Biochemist: The target is a DUF1439 domain-containing protein from Hahella: MRKYVAFVILLLMGSWASFSQAFGIVINDQQVTGLMSAVFPVRQTMGTWQVTLLNPVPEFLPGQQQVALAVDMQLQEGERQAKAWGKVSGQLAFDKKLQQLHLVRPKLVDFEVRGGDIEDAQPVLDGLRQYVGQDLPVIVLFDVKQMNLGLPLNPTAINVVNKGIAIEF

Our first working design is a 72-residue minibinder: EEERKRARFSPKLYKKMEKVNEEYDELAKKNGKAALGAAAFASLLLMIAQIAVGLLDGTDPADIEVEFEVDQ

Here is the predicted structure of the unmutated complex.
């Protein structure tokens, strides 16, 4: 009884593999750069500080389905200035049911102080090292339902590839 | 064990970081669909910058409170 069921399952799997078809689009690094240009520079007031994020550099790590983003940071409070660089990474996870692309378990990868009028940057570096490798909040990068693209096809998978992101339908 | 738990984000800071994510996600929806993922990703780096400015102000890392002003 068990042997015949396994045999039938194996035959069905072989037949489906022969008819599998995927339609895919790759968003390459040039297109990702275009999307970043629409957002950066990012400026935000944080209390008495003015923060500017600029010069975004995306990175794609397909072996672990990871993406990263590094930016330069300018932190200014009156005549106090810090120039820094920070990098965060996370794993792409596409939820087919919700039709959402998440960045799960985002982490601070590294942070550097690269200049400025700060008397001592060591407390900032020591403080931020406590956050290196700790999980940040999950974010929704992309919500297909909110895009309202009018397309008849919904994505079935979204994966990291070399120099980009592949979307399968 | 207790030191490791305190080394994580405080519940108050974590909740404010989630609020920042929601605010940027809403702004991205209003301003353009092509920028949604980039804006959401940038919010993580804004949270890191917020921690950095708190540290520059001498706040204990475990007690950093984040307040955003939305410029118009």
């Amino acid at each position: 009884m068990r042997k015949y069921v396994a045999f039938v399952i194996l035959l069905l799997m072989g037949s489906w593999a022969s008819f599998s078809q995927a339609f895919g689009i790759v968003i390459n690094d040039q297109q990702v750069t275009g999307l970043m240009s629409a957002v950066f520079p990012v400026r935000q007031t944080m209390g008495t500080w003015q923060v500017t994020l600029l010069n975004p550099v995306p990175e794609f790590l397909p072996g672990q389905q990871q993406v990263a983003l590094a930016v330069d940071m300018q932190l200014q409070e009156g005549e106090r200035q810090a120039k820094a660089w920070g990098k965060v990474s996370g794993q792409l996870a596409f939820d087919k049911k919700l039709q959402q692309l998440h960045l799960v378990r985002p982490k601070l990868v590294d942070f550097e102080v690269r200049g400025g009028d700060i008397e001592d940057a060591q407390p900032v570096l020591d403080g931020l090292r406590q956050y290196v490798g700790q999980d940040l909040p999950v974010i929704v990068l992309f919500d297909v339902k909110q895009m309202n693209l009018g397309l008849p096809l919904n994505p079935t998978a979204i994966n990291v590839v070399n120099k980009g992101i592949a979307i399968e339908f | 064990e207790e030191e490791r738990k305190r080394a994580r984000f405080s519940p108050k800071l974590y909740k404010k970081m989630e609020k920042v994510n929601e605010e940027y996600d809403e702004l991205a929806k209003k301003n353009g669909k092509a920028a949604l993922g980039a804006a959401a990703f940038a919010s993580l780096l804004l949270m890191i910058a917020q921690i950095a400015v708190g540290l520059l102000d001498g706040t204990d890392p475990a007690d950093i409170e984040v307040e955003f002003e939305v410029d118009q």

How does it sit?

Structural biologist: Its second helix lies along a hydrophobic face of the target's strands, while its first helix covers target Leu136, Pro137 and Ile139. All structures and outcomes here are computed predictions, plausible but untested by experiment.

Biochemist: Take Arg8Lys, Lys33Pro and Leu45Met together. Binder loop residues Arg8 and Lys33 graze target Gln134 and Met147, respectively, while Leu45, in the second helix, rests against target Leu69, Val71, Met73 and Val88. Should this design bind worse?

Structural biologist: Yes, it is predicted to bind worse, so we keep the start. The binder cannot be placed reliably. Methionine might fit the strands less well, or proline might strain the loop, but their effects cannot be separated.

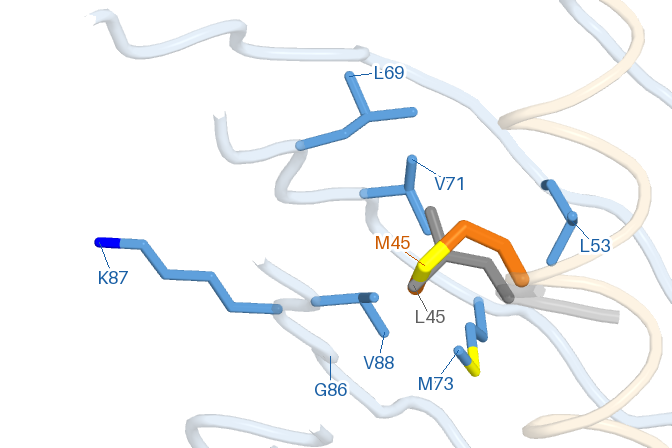
Leu45Met, with the old side chain gray, the new one orange, and target residues including Leu69, Val71 and Met73 blue. In every panel, a dashed line is a polar contact in that particular model; the description keeps to bonds found in a majority of the models.

Biochemist: Binder Phe41, in the second helix, nestles among target Val67, Leu69, Val88, Leu103 and Leu141. Does the binder attach better after Phe41Ser?

Structural biologist: No, it is expected to attach far less well, and no dependable pose emerges. Small, polar serine probably leaves that hydrophobic pocket unfilled.

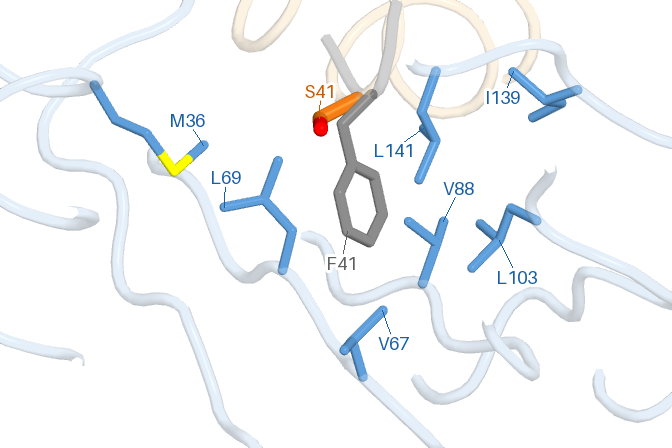
Phe41Ser among target Val67, Leu69, Val88, Leu103 and Leu141.

Biochemist: Further along, binder Ala52 touches target Phe111. Is Ala52Ser stronger, weaker or no change?

Structural biologist: Weaker, by prediction, with the placement uncertain. A hydroxyl may be costly to bury beside that aromatic ring.

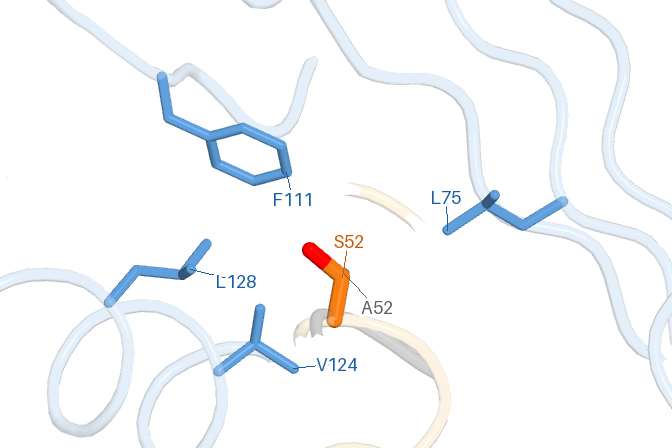
Ala52Ser with target Leu75, Phe111, Val124 and Leu128.

Biochemist: On the same helix, Leu44 meets target Val88, Pro106, Leu136 and Ile139. Does Leu44Phe do anything to binding?

Structural biologist: Yes, it weakens predicted binding. There is no trustworthy pose to inspect, but a rigid ring may fit poorly where branched leucine sits.

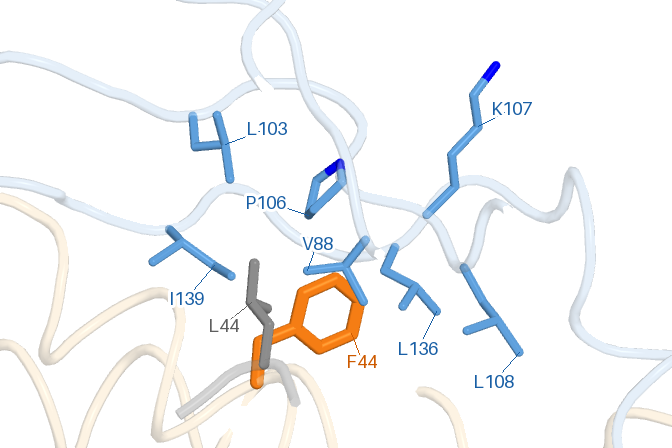
Leu44Phe amid target Val88, Pro106, Leu136 and Ile139.

Biochemist: Binder Asp25, in the first helix, only brushes target Val140. Is binding worse or better with Asp25Gln?

Structural biologist: Better, as modelled, so this becomes the working design. Glutamine lies against target Val140 and hydrogen-bonds to its backbone. Its longer reach and ability to donate a hydrogen bond may account for the gain.

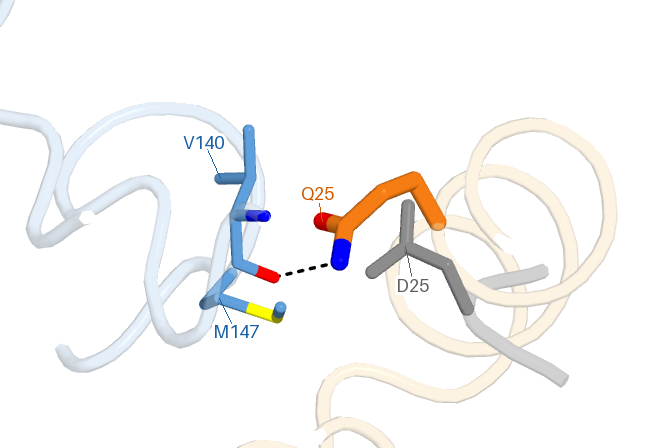
Asp25Gln with target Val140 and Met147.

Biochemist: Binder Met47, in the second helix, has no lasting contact with the target. Does Met47Asp enhance affinity over the working design?

Structural biologist: Yes, predicted affinity is greatly enhanced, and we carry it forward. Aspartate merely skims target Pro137, which hardly explains the gain. Elsewhere, binder Tyr24 and Leu36 pick up target Val42 and Met147, respectively, while binder Asn21, Gln25 and Lys29 lose packing, so the binder may settle differently.

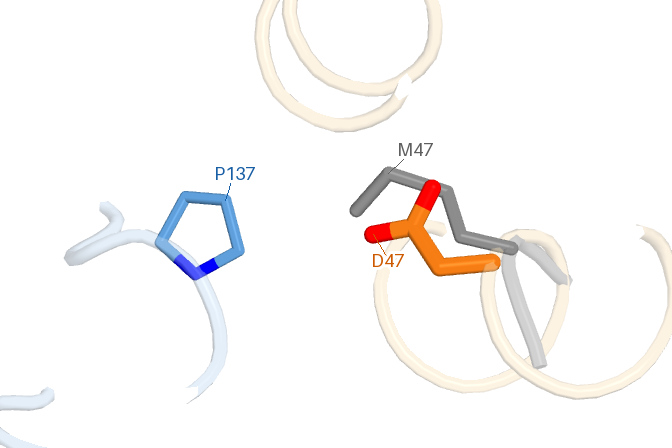
Met47Asp beside target Pro137.

Biochemist: Binder Tyr14, in the first helix, now covers target Leu136 and Pro137. Should Tyr14Phe bind worse?

Structural biologist: No, it is expected to bind about the same, so the working design stands. Phenylalanine keeps both contacts, suggesting that the hydroxyl is dispensable.

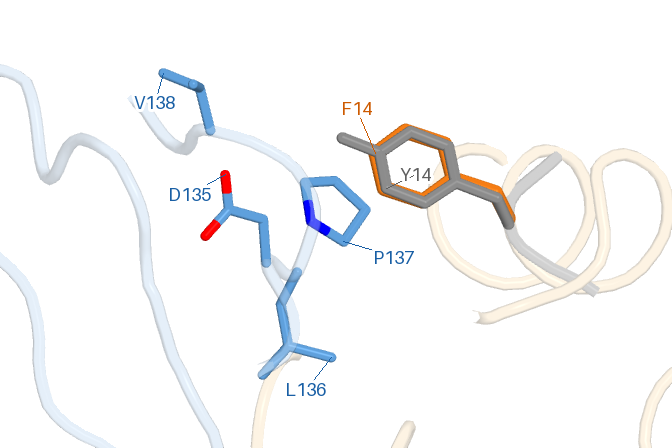
Tyr14Phe beside target Leu136 and Pro137.

Biochemist: Does the binder attach better if Tyr14Glu replaces that same ring over target Leu136 and Pro137?

Structural biologist: No, computed attachment is far poorer. Glutamate keeps target Pro137 but loses Leu136. It probably covers this nonpolar patch badly, and nearby target Asp135 may repel it.

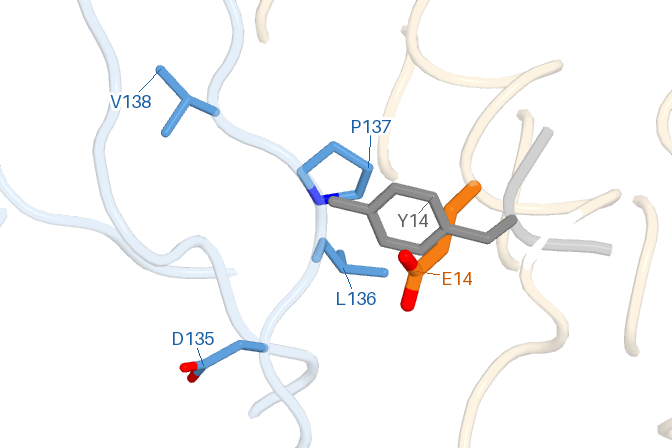
Tyr14Glu with target Asp135, Leu136 and Pro137.

Biochemist: Binder Ala49, in the second helix, just reaches target Met46, Val51, Leu53, Met73 and Leu75. Where does Ala49Ile fall: stronger, weaker or unchanged?

Structural biologist: Weaker, in the prediction. Isoleucine presses against all of them, but neighbouring binder Ile48 loses target Met73 and Leu128, and binder Leu56 loses target Leu75. The added bulk may disturb how the helix is seated.

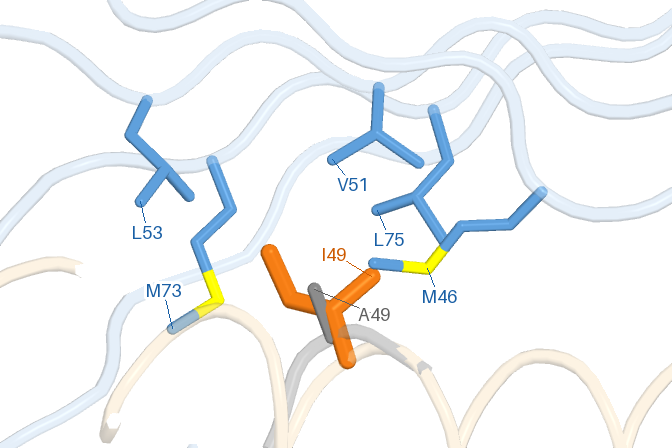
Ala49Ile among target Met46, Val51, Leu53, Met73 and Leu75.

Biochemist: Now combine Tyr14Phe, Gln25Asp and Gln50Leu. Binder Tyr14 covers target Leu136 and Pro137, binder Gln25 now only grazes target Ile139 and Val140, and binder Gln50, in the second helix, leans on target Met46. Does the combination affect binding?

Structural biologist: Yes, it strengthens predicted binding, and all three enter the working design. The phenylalanine keeps the ring's contacts, the restored aspartate brushes target Val140, and the leucine stays on target Met46. Leucine plausibly suits that nonpolar partner, and Tyr14Phe alone is neutral, but no design isolates Gln50Leu or the reversal.

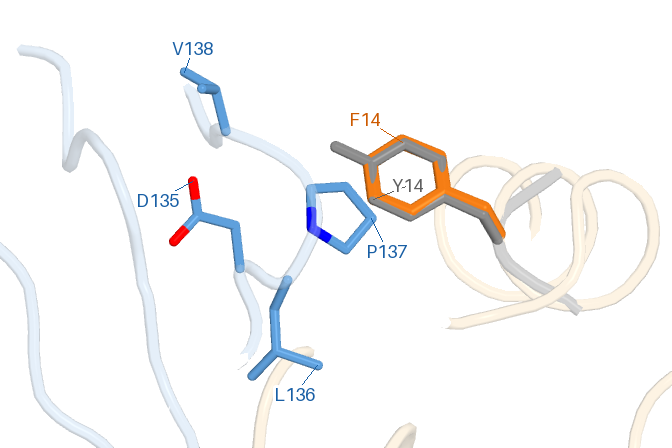
Tyr14Phe, from the combined mutations, with target Leu136 and Pro137.

Biochemist: With binder Phe14 on target Leu136 and Pro137, is binding worse or better after Phe14Trp?

Structural biologist: Neither, as computed, so phenylalanine stays. Tryptophan additionally reaches target Asp135, but binder Phe9 loses that contact, perhaps an even trade.

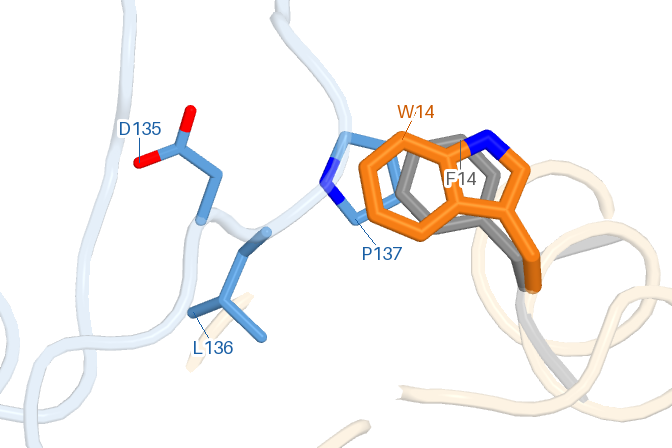
Phe14Trp with target Asp135, Leu136 and Pro137.

Biochemist: Binder Ala42, in the second helix, sits against target Phe40. Does Ala42Trp enhance affinity?

Structural biologist: No, predicted affinity is greatly diminished. Tryptophan touches target Val39, Phe40, Leu53 and others, and hydrogen-bonds to the backbone of target Met36. Yet binder Ala39 and Leu45 lose target Val39 and Gly86, respectively. The large ring probably crowds a closely fitting surface.

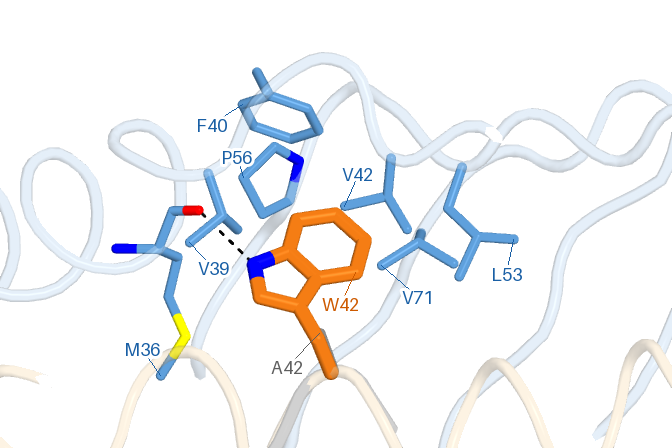
Ala42Trp among target Met36, Val39, Phe40 and Leu53.

Biochemist: Binder Ile64, in a loop, touches target Met46. Is Ile64Met stronger, weaker or no change?

Structural biologist: No change is predicted, so isoleucine stays. Methionine keeps the contact, and either nonpolar side chain seems adequate.

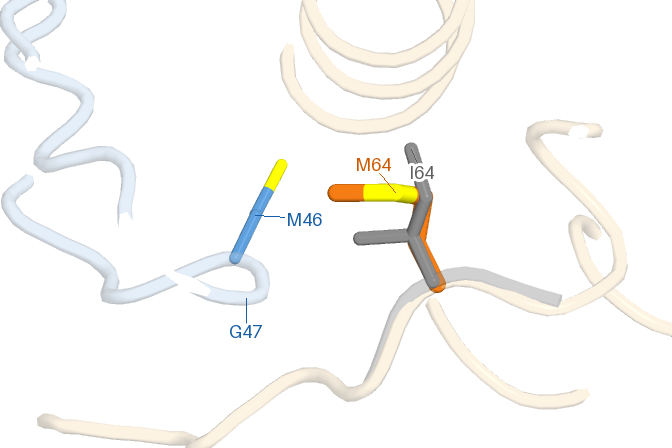
Ile64Met beside target Met46 and Gly47.

Biochemist: Binder Ile51, in the second helix, meets target Leu128 and Tyr131. Does Ile51His do anything to binding?

Structural biologist: Not really, it is modelled as neutral and is not carried forward. Histidine keeps both partners, suggesting that this site tolerates some polarity.

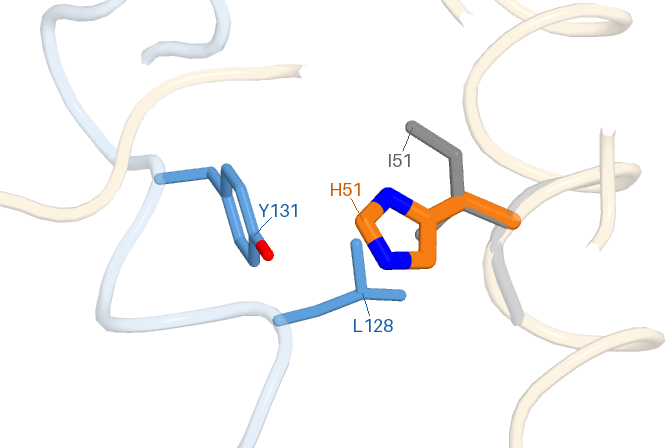
Ile51His with target Leu128 and Tyr131.

Biochemist: Binder Gly37, in the loop before the second helix, forms a backbone-to-backbone hydrogen bond with target Leu141. Is binding worse or better with Gly37Val?

Structural biologist: Worse, by prediction. Valine contacts target Leu141 and Phe142, but the hydrogen bond disappears. Glycine probably permits a backbone shape that branched valine resists.

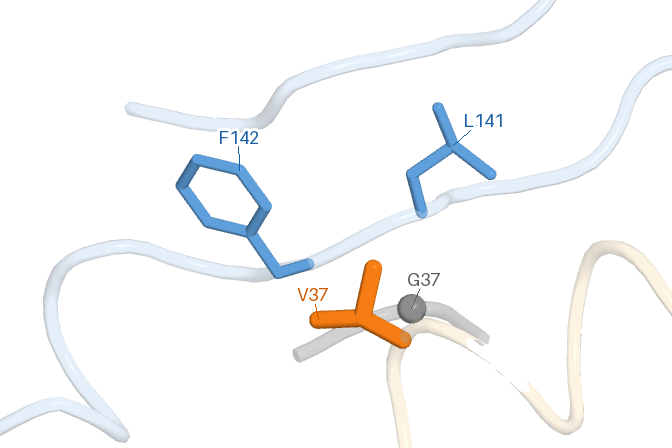
Gly37Val beside target Leu141 and Phe142.

Biochemist: Binder Leu50 rests on target Met46. Does Leu50Glu enhance affinity over the working design?

Structural biologist: No, computed affinity falls sharply. Glutamate still touches target Met46, but the binder shifts. Binder Phe9 loses target Tyr131 and Gln134, and binder Phe14 loses target Leu136, although binder Asp57 gains a salt bridge to target Arg80. Since neutral glutamine is tolerated here, the charge is the likely problem.

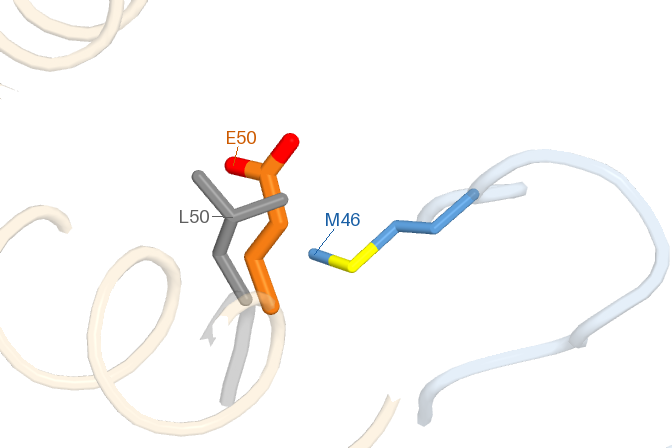
Leu50Glu beside target Met46.

Biochemist: Which design comes out best overall?

Structural biologist: The one carrying Tyr14Phe, Met47Asp and Gln50Leu, with binder Asp25 restored. It has a confidently modelled interface and is predicted to bind far better than the start: EEERKRARFSPKLFKKMEKVNEEYDELAKKNGKAALGAAAFASLLLDIALIAVGLLDGTDPADIEVEFEVDQ

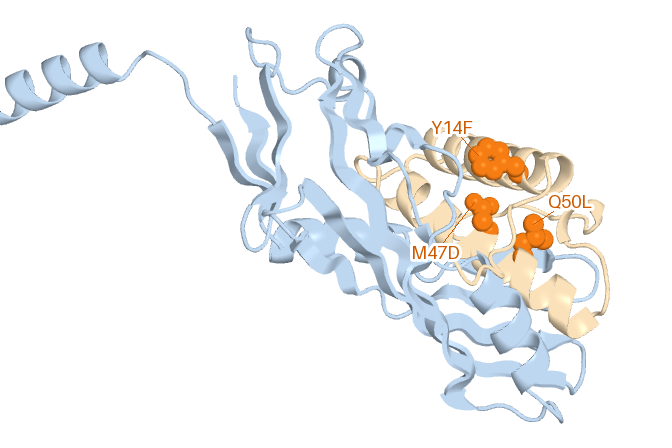
The whole final complex, with the target pale blue, the binder pale orange, and side chains that differ from the start as orange spheres.

Biochemist: So what does this target want from a binder?

Structural biologist: The predictions favor a closely seated hydrophobic helix, with binder Phe41 and Leu44 filling their pockets and binder Leu45 and Ile48 alongside. They favor small alanines at binder positions 42, 49 and 52, glycine at 37 for its backbone bond, and an aromatic ring at 14. Binder position 50 appears to want an uncharged side chain, plausibly leucine, while 51 and 64 allow some variation. Aspartate at binder position 47 is strongly favored over methionine, though its contacts leave the reason open.

They disfavor serine at binder positions 41 and 52, glutamate at 14 and 50, and extra bulk at 37, 42, 44 and 49, even where the larger side chain touches more of the target.